# Side-chain preferences at a nanobody interface with a phage protein

The target is a phage protein, or possibly one domain of it, and the binder is a nanobody directed at a largely helical site on its surface. All structures and binding outcomes described here are computed, not measured.

Target sequence: MTVRYYWGKPKDIIRWYLRGTLYLSAQSRQSYIEKTGADPGNLPRLLKLLDNLDELFDSVDTDSIAVLCLRYVELLSIAETTKRTGLLAYQITAKTGKVMKKAKEIIAKA

Starting nanobody: EVQLVESGGGLVKPGGSLRLSCAASGFFIRFLSGAWFRQAPGKEREFVSAISSKGSTKYVDSVKGRFTISRDNAKNSLYLQMNSLRAEDTAVYYCAAGFYFRGSEDDVYYWGQGTLVTVSS

Computed backbone of the complex, before any changes:
């Protein structure tokens, strides 16, 4: 069964979230609204997404954060990620899957 | 891309204090570990201190009790408070970011340009 996401593919959204790009976009939209009085995007919807992602990632352990950054932002293979983290491949897959399951639910509702 | 910019270096007398700052751009420092390294003239660059994404800290023995690493995720910045400075602390100090710091330069993904700290009478 295929799930459609308003914001785009969850992996891409999490990558931009971890890089801080979504926050920069929110700040840019905030400035625009303050100067013009107009919101051509849906800033409240973006801010709600960011708040929910913040809550998720505040609960995530350091190893899971490192794995997600290495795999999704730095685009390292699982093998390269095992070398950098000292984790086994199944741990990397399990940690990635656990966080992304919750992240997909958050992104789908946003 | 990712940039780390150090500030706060300078000349200070023994026993004095300095606070180094490192401003990050191009990524959230919140999701990374931060570290400080230093390189004295004629020596290899050495690990000074690290702080994990969750706030756990590590220090080389020679600076324990005198240096304090901290982070301010809202300002996307790292800091090193250096107290009770000694002549042997004279070095170029480098901000660093990565995912895990075990005390090796191999752990570093991003380097700053460095800021000079001179401790001299």
């Amino acid at each position: 069964m295929t799930v459609r996401y308003y914001w785009g593919k969850p992996k891409d959204i999490i990558r931009w979230y971890l890089r801080g790009t979504l926050y920069l976009s929110a700040q840019s939209r905030q400035s625009y609204i303050e100067k013009t009085g107009a919101d051509p995007g849906n800033l409240p919807r973006l801010l709600k997404l960011l708040d929910n992602l913040d809550e998720l990632f505040d609960s995530v352990d350091t190893d899971s954060i490192a794995v997600l950054c290495l795999r999704y932002v730095e685009l390292l293979s699982i093998a390269e990620t095992t070398k950098r983290t000292g984790l086994l491949a199944y741990q990397i897959t399990a940690k990635t899957g656990k966080v992304m399951k919750k992240a997909k639910e958050i992104i789908a509702k946003a | 891309e990712v940039q780390l910019v150090e500030s706060g270096g300078g000349l200070v007398k023994p026993g004095g204090s300095l606070r180094l700052s490192c401003a990050a751009s191009g990524f959230f420092i919140r999701f990374l570990s931060g570290a400080w390294f230093r390189q004295a003239p004629g020596k290899e660059r050495e690990f000074v201190s690290a702080i994990s994404s969750k706030g756990s800290t590590k220090y080389v023995d020679s600076v324990k009790g005198r240096f304090t690493i901290s982070r301010d995720n809202a300002k996307n910045s790292l800091y090193l408070q250096m107290n009770s400075l000694r002549a042997e602390d004279t070095a170029v100090y480098y901000c660093a970011a990565g995912f895990y710091f075990r005390g090796s330069e191999d752990d570093v993904y991003y380097w700053g340009q460095g800021t000079l700290v001179t401790v001299s009478s």

Residues are numbered sequentially along each chain, without an antibody numbering scheme. The target site mixes nonpolar residues, including Leu18, Phe57, Ile65 and Leu70, with the acidic Asp54, Asp58, Asp63 and Glu74. The nanobody meets it with its three binding loops, CDR1, CDR2 and CDR3. Each candidate carries swaps in the nanobody and is compared with its parent, the current lead, which is initially the starting design.

## The aromatic residues of CDR1 and CDR3

The first candidate is Phe31Lys + Phe99Tyr. In CDR1, Phe31 rests against target Tyr17, Leu18, Phe57 and Ile65, while Phe99 in CDR3 lies on target Ala66, Cys69, Leu70 and Glu74. This form is predicted to perform far worse than the current lead, and it cannot be placed reliably on the target. Burying a lysine among nonpolar groups is a plausible cost, though the pair does not isolate it.

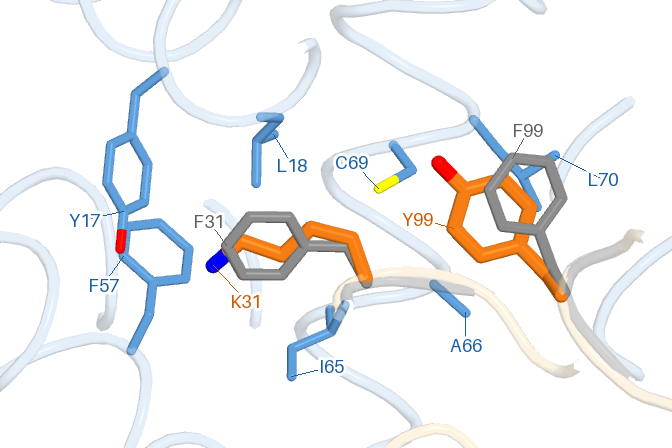
Phe31Lys + Phe99Tyr overlaid on the lead's pose near target Tyr17, Phe57 and Leu70, with old side chains gray, new ones orange and target residues blue. In every panel, a dashed line is a polar contact in that particular model; the text goes by what most predictions agree on, which may be fewer bonds.

Phe31Tyr + Tyr100Leu alters the same CDR1 ring along with Tyr100 of CDR3, which hydrogen-bonds to target Asp63 and touches target Ala66 and Thr85. The computed consequence is a large loss in binding. No dependable structure emerges, so either swap could be responsible.

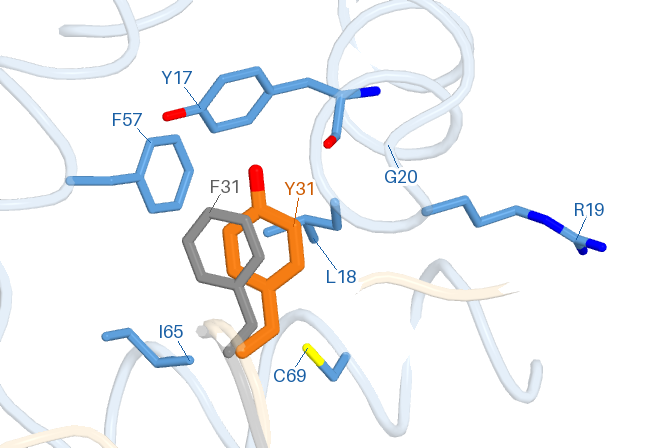
Phe31Tyr overlaid on the lead's pose among target Tyr17, Leu18, Phe57 and Ile65.

In Phe31Tyr + Ser53Thr, the second swap falls on a CDR2 serine that only grazes target Thr62 and Ile65. The candidate is expected to bind far more loosely than the current lead, and its placement is uncertain. The recurrence of Tyr31 suggests that its hydroxyl suits the nonpolar patch poorly, although the threonine may contribute.

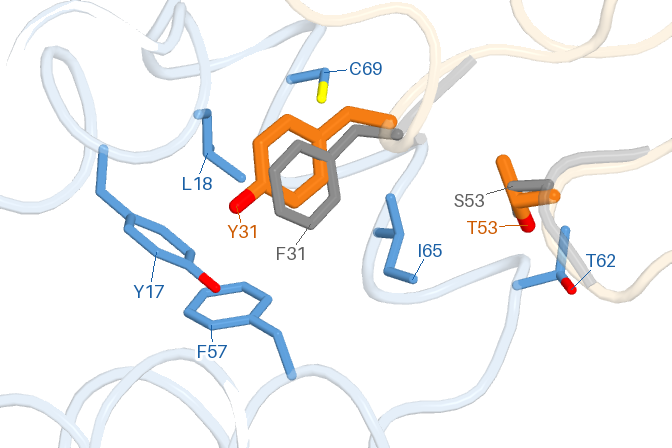
Phe31Tyr + Ser53Thr overlaid on the lead's pose beside target Phe57, Thr62 and Ile65.

## CDR2 and the surface around target Phe57

Lys54Ile replaces a CDR2 lysine that hydrogen-bonds to the backbone of target Asp58 and Val60. Set against the current lead, the prediction is far worse, with no trustworthy bound arrangement. An isoleucine side chain cannot donate hydrogen bonds to backbone carbonyls, which probably accounts for the loss.

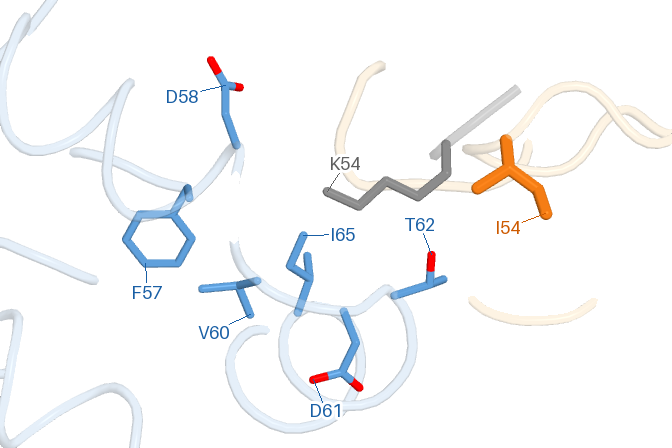
Lys54Ile beside target Asp58, Val60 and Thr62.

Phe31Arg changes only the ring that sits among target Tyr17, Leu18, Phe57 and Ile65. As modelled, the variant is seemingly a weaker binder than the current lead. Its contacts are unresolved, but a flexible, charged side chain is likely a poor substitute for a phenyl ring on this surface.

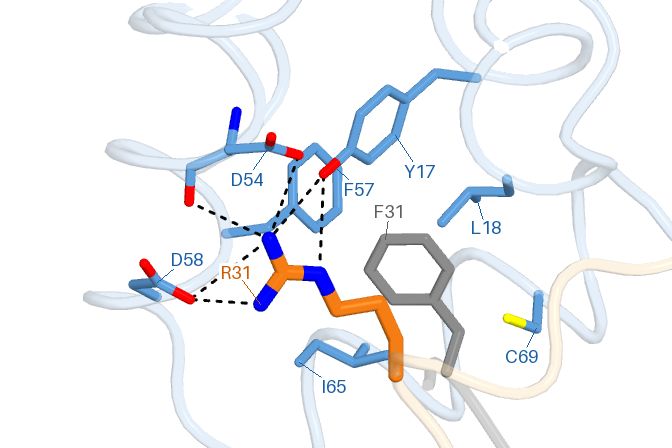
Phe31Arg with target Tyr17, Leu18, Phe57 and Ile65.

Ser53His + Lys54Val changes both the serine at the edge of target Thr62 and Ile65 and the lysine bonded to the target backbone. This form is predicted to perform worse than the current lead and has no well-defined pose. Valine, like isoleucine, lacks the lysine's amino group, which may explain the decline; the histidine's part is unknown.

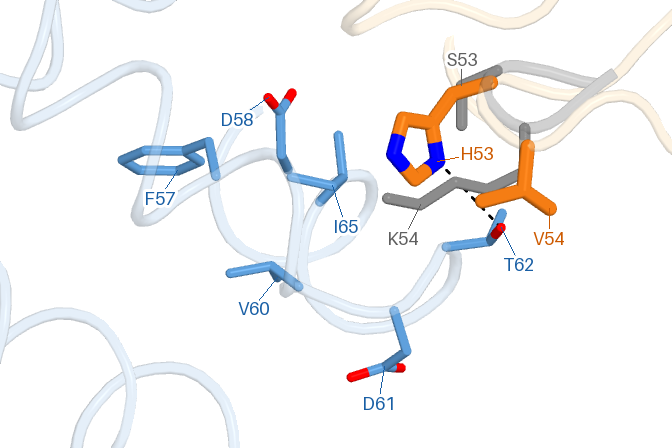
Ser53His + Lys54Val near target Asp58, Val60, Thr62 and Ile65.

## Polar contacts of CDR3 and CDR2

Tyr100Leu + Tyr109Lys exchanges two CDR3 tyrosines. Tyr100 meets target Asp63, Ala66 and Thr85, while Tyr109 lies against target Leu70, Glu74 and Arg84 and hydrogen-bonds to the last. Computed binding shows no real difference, and the current lead is retained.

Leu100 keeps contact with target Ala66 and Thr85, and Lys109 forms a salt bridge with target Glu74. Binder Tyr110 loses its hydrogen bond to that glutamate, while binder Lys54 gains contact with target Thr62. The new charge pair may offset what the tyrosines supplied.

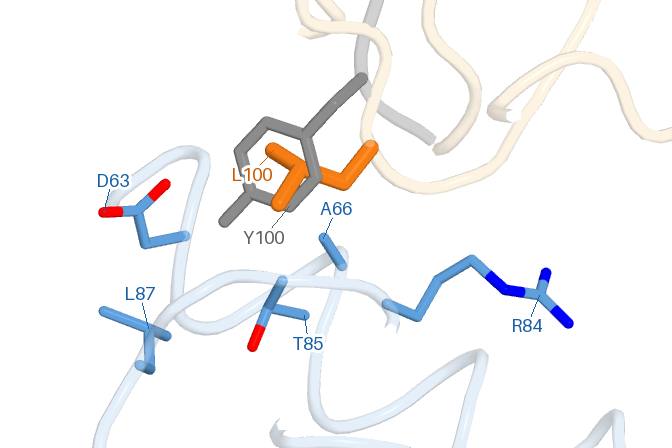
Tyr100Leu with target Asp63, Ala66 and Thr85.

Lys54Leu again replaces the lysine bonded to the backbone of target Asp58 and Val60. Binding is expected to be far looser than in the current lead, and no convincing complex results. Since leucine and isoleucine fare alike despite different branching, the missing amino group is a likelier cause than shape.

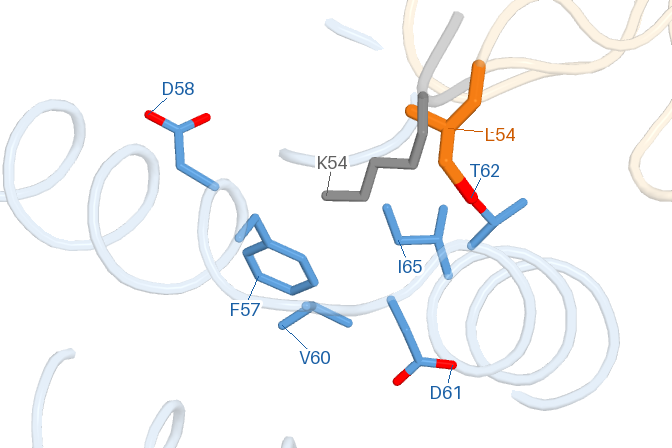
Lys54Leu beside target Asp58, Val60 and Thr62.

## CDR1 and the surface around target Tyr17

Phe28Leu + Gly98Ser alters a CDR1 ring lying on target Gly20 and Tyr23, and a CDR3 glycine with no persistent target contact. The prediction is better than for the current lead, and both swaps are carried forward.

Leu28 settles against target Arg19 and Gly20, while Ser98 still makes no lasting contact. Binder Tyr109 gains a hydrogen bond to target Glu74 but gives up its bond to target Arg84 and its contact with target Leu70. A better fit of leucine or a less flexible CDR3 could underlie the gain, and the two cannot be separated.

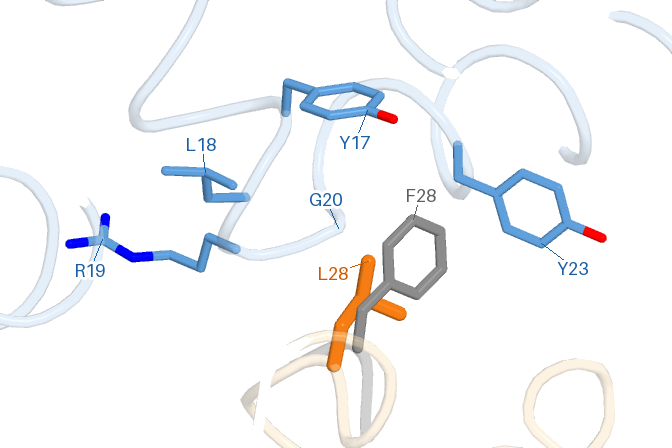
Phe28Leu with target Arg19, Gly20 and Tyr23.

Phe31Tyr + Asp107Glu pairs a change to the ring on the target's Leu18 and Phe57 patch with one at a CDR3 aspartate that brushes target Arg84. The modelled variant appears to be a weaker binder than the current lead.

Tyr31 hydrogen-bonds to target Tyr17 and reaches target Asp58 but leaves target Leu18, and Glu107 has no stable partner. Binder Leu28 now touches target Tyr17 and Leu18, while binder Arg30 leans on target Asp54 and loses its bond to target Tyr17. The hydroxyl may therefore gain its hydrogen bond by disturbing the rest of CDR1.

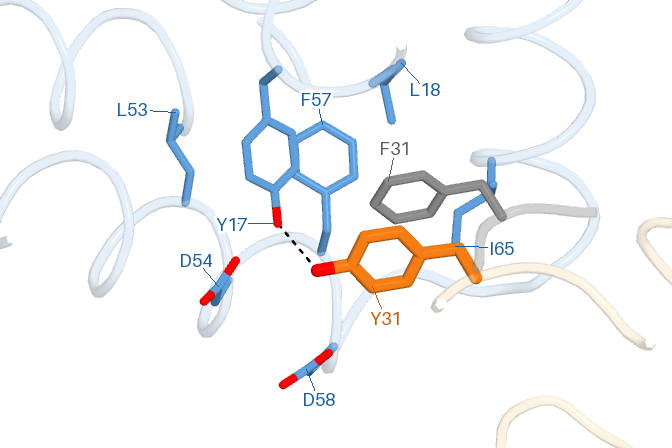
Phe31Tyr among target Tyr17, Phe57, Asp58 and Ile65.

## Nonpolar and acidic partners of CDR3 and CDR1

Leu28Ile + Phe99Arg changes the leucine beside target Arg19 and Gly20 and the ring that now covers target Cys69, Leu70 and Glu74. This form is predicted to perform far worse than the current lead, without a reliable pose. Arginine may be too polar here despite the nearby glutamate, though the isoleucine could also matter.

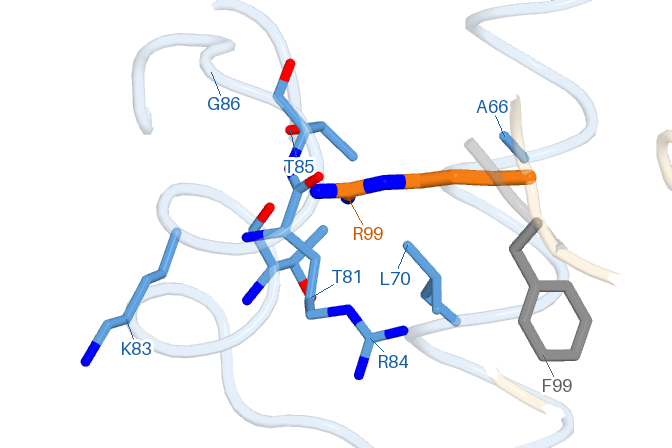
Phe99Arg overlaid on the lead's pose near target Ala66, Leu70 and Arg84.

Phe99Ile puts an aliphatic side chain in place of that same ring. Computed binding is essentially unchanged, and the swap is not kept. Ile99 touches target Ala66, Cys69, Leu70 and Glu74, while binder Tyr109 loses its hydrogen bond to the glutamate. Nonpolar bulk thus seems sufficient here even without aromaticity.

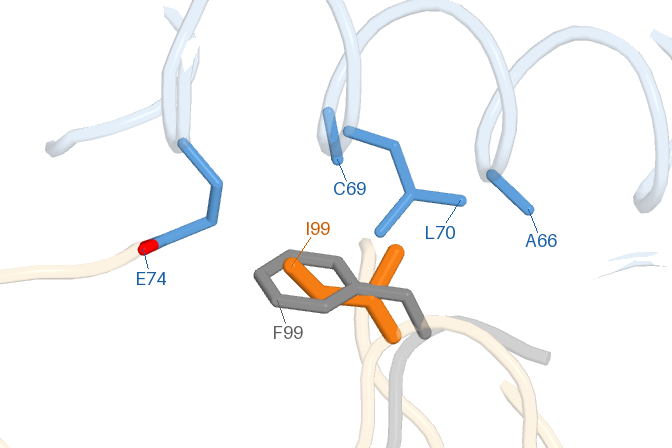
Phe99Ile against target Ala66, Cys69, Leu70 and Glu74.

Phe99Lys + Tyr100His replaces both the ring over target Leu70 and the tyrosine bonded to target Asp63. The candidate is expected to bind far more loosely than the current lead, and its position is unresolved. Because Tyr100 has proved replaceable in another pair, the charge at position 99 is the stronger suspect.

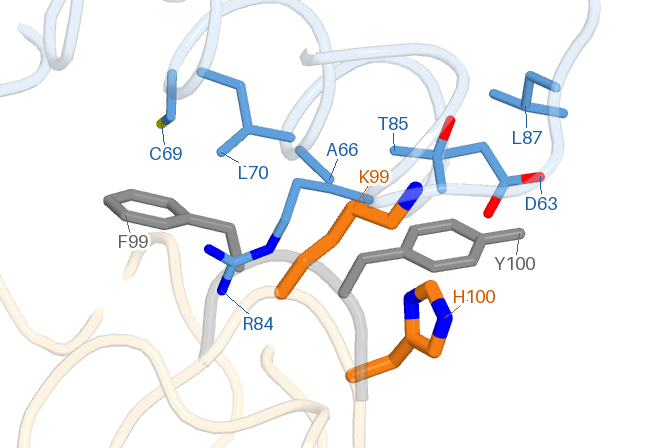
Phe99Lys + Tyr100His overlaid on the lead's pose near target Asp63, Leu70 and Thr85.

Phe99Asn + Arg102Trp changes the same ring together with a CDR3 arginine that hydrogen-bonds to the backbone of target Arg84. Relative to the current lead, the prediction is far worse. With no credible structure to inspect, lost nonpolar contact, a lost backbone bond and the tryptophan's bulk all remain possible causes.

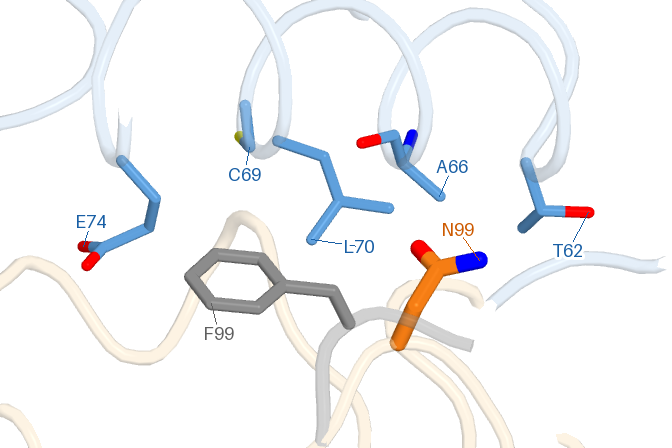
Phe99Asn overlaid on the lead's pose beside target Cys69, Leu70 and Glu74.

Arg30Val replaces a CDR1 arginine that hydrogen-bonds to target Tyr17 and forms salt bridges with target Asp54 and Asp58. As modelled, the variant is seemingly a far weaker binder than the current lead and finds no settled placement. Valine is short and uncharged, so loss of this polar network is the likely reason.

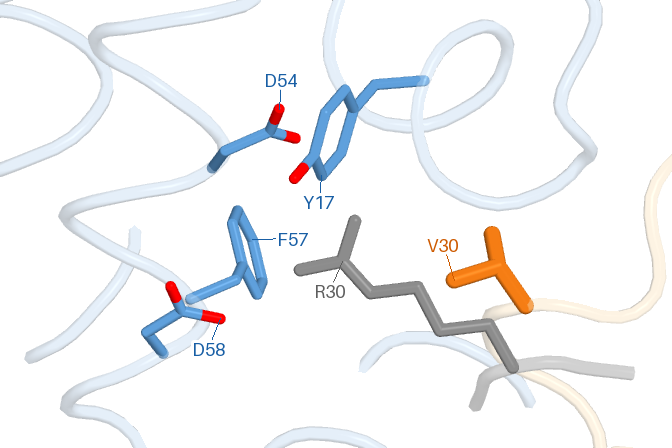
Arg30Val with target Tyr17, Asp54 and Asp58.

## CDR3 between target Asp63 and Glu74

Phe99Tyr, now on its own, adds a hydroxyl to the ring lying on target Cys69, Leu70 and Glu74. This form is predicted to perform better than the current lead and takes its place. Tyr99 preserves those contacts and adds a hydrogen bond to target Glu74, which probably explains the gain. The result also points to Lys31 as the liability in the first candidate, although the backgrounds differ.

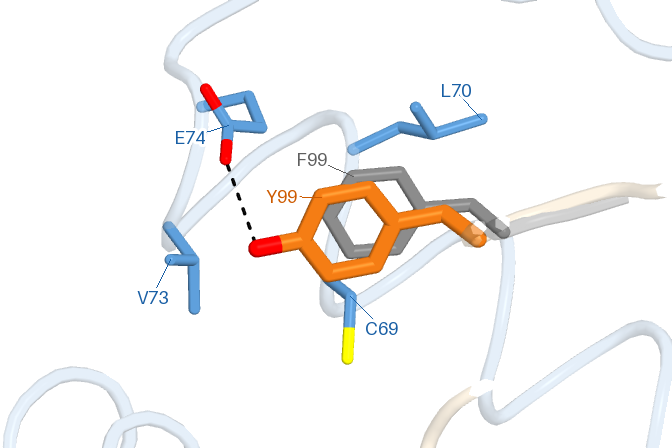
Phe99Tyr against target Cys69, Leu70, Val73 and Glu74.

Tyr100Trp enlarges a ring that now touches target Asp63, Ala66 and Thr85 and hydrogen-bonds to the threonine's backbone. The computed effect on binding is negligible, so the current lead stands. Trp100 keeps these interactions and reaches target Leu87, and binder Phe31 gains contact with target Cys69. Binder Arg102, however, loses its bond to the backbone of target Arg84, perhaps cancelling the benefit.

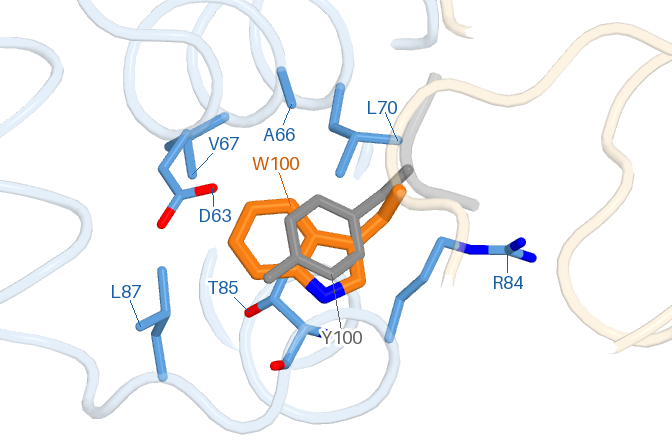
Tyr100Trp with target Asp63, Ala66, Thr85 and Leu87.

Leu28Glu + Tyr99Asn replaces the leucine, here lying on target Gly20 and Tyr23, and the tyrosine that covers target Cys69 and Leu70 and bonds to target Glu74. Binding is expected to be far looser than in the current lead, with no dependable pose. Both swaps remove nonpolar surface, and either could be at fault.

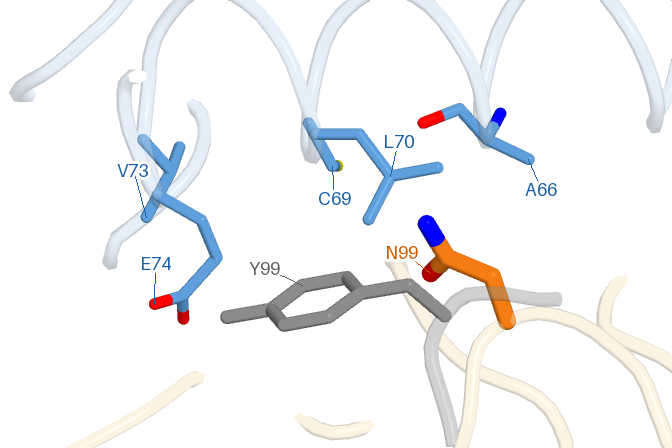
Tyr99Asn overlaid on the lead's pose near target Cys69, Leu70 and Glu74.

Ser52Asp + Tyr100Arg changes a CDR2 serine in marginal contact with target Thr62 and the tyrosine beside target Asp63, Ala66 and Thr85. The prediction is better than for the current lead, and both swaps are kept.

Arg100 forms a salt bridge with target Asp63, retains the backbone bond to target Thr85 and touches target Leu87, while Asp52 remains peripheral. Binder Phe31 also gains contact with target Cys69, Tyr99 reaches target Ala66, and Arg102 bonds to the backbone of target Thr85. The new charge pair is a plausible explanation, but neither swap is tested alone.

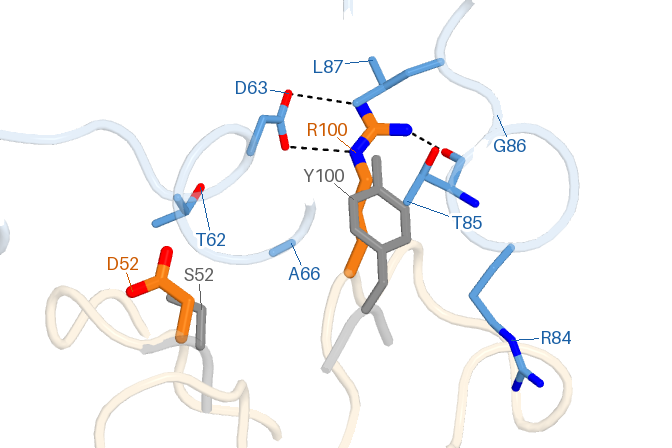
Ser52Asp + Tyr100Arg with target Thr62, Asp63, Thr85 and Leu87.

## The interface as a whole

The best design of the series carries Phe28Leu + Ser52Asp + Gly98Ser + Phe99Tyr + Tyr100Arg. It is predicted to bind far better than the starting nanobody, with moderate confidence in the modelled interface.

Final nanobody: EVQLVESGGGLVKPGGSLRLSCAASGFLIRFLSGAWFRQAPGKEREFVSAIDSKGSTKYVDSVKGRFTISRDNAKNSLYLQMNSLRAEDTAVYYCAASYRFRGSEDDVYYWGQGTLVTVSS

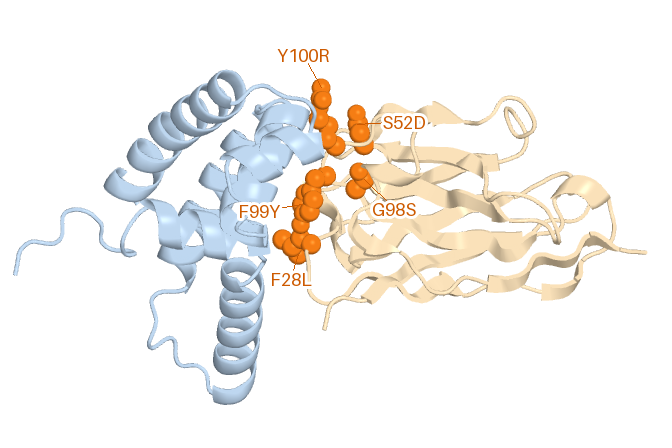
The final complex, with the target pale blue, the binder pale orange and side chains that differ from the start as orange spheres.

In the binder's CDR1 and CDR2, the predictions favor arginine at 30 for target Asp54 and Asp58, phenylalanine at 31 for the patch around target Leu18, Phe57 and Ile65, and lysine at 54 for the target backbone near Asp58. In CDR3, they favor nonpolar bulk at 99, best supplied by a tyrosine that also bonds to target Glu74. Position 100 is more permissive, with arginine facing target Asp63 in the best design. Binder Leu28 with Ser98, and Asp52 with Arg100, are supported only as pairs.

The predictions argue against aliphatic replacements at binder positions 30 and 54 and a positive charge at 31. On the less direct evidence of paired swaps, they also disfavor tyrosine at 31 and basic or small polar side chains at 99. Overall, they favor a binder that keeps the target's nonpolar patches covered and offers hydrogen-bond donors and positive charges to the acidic side chains and backbone carbonyls around them.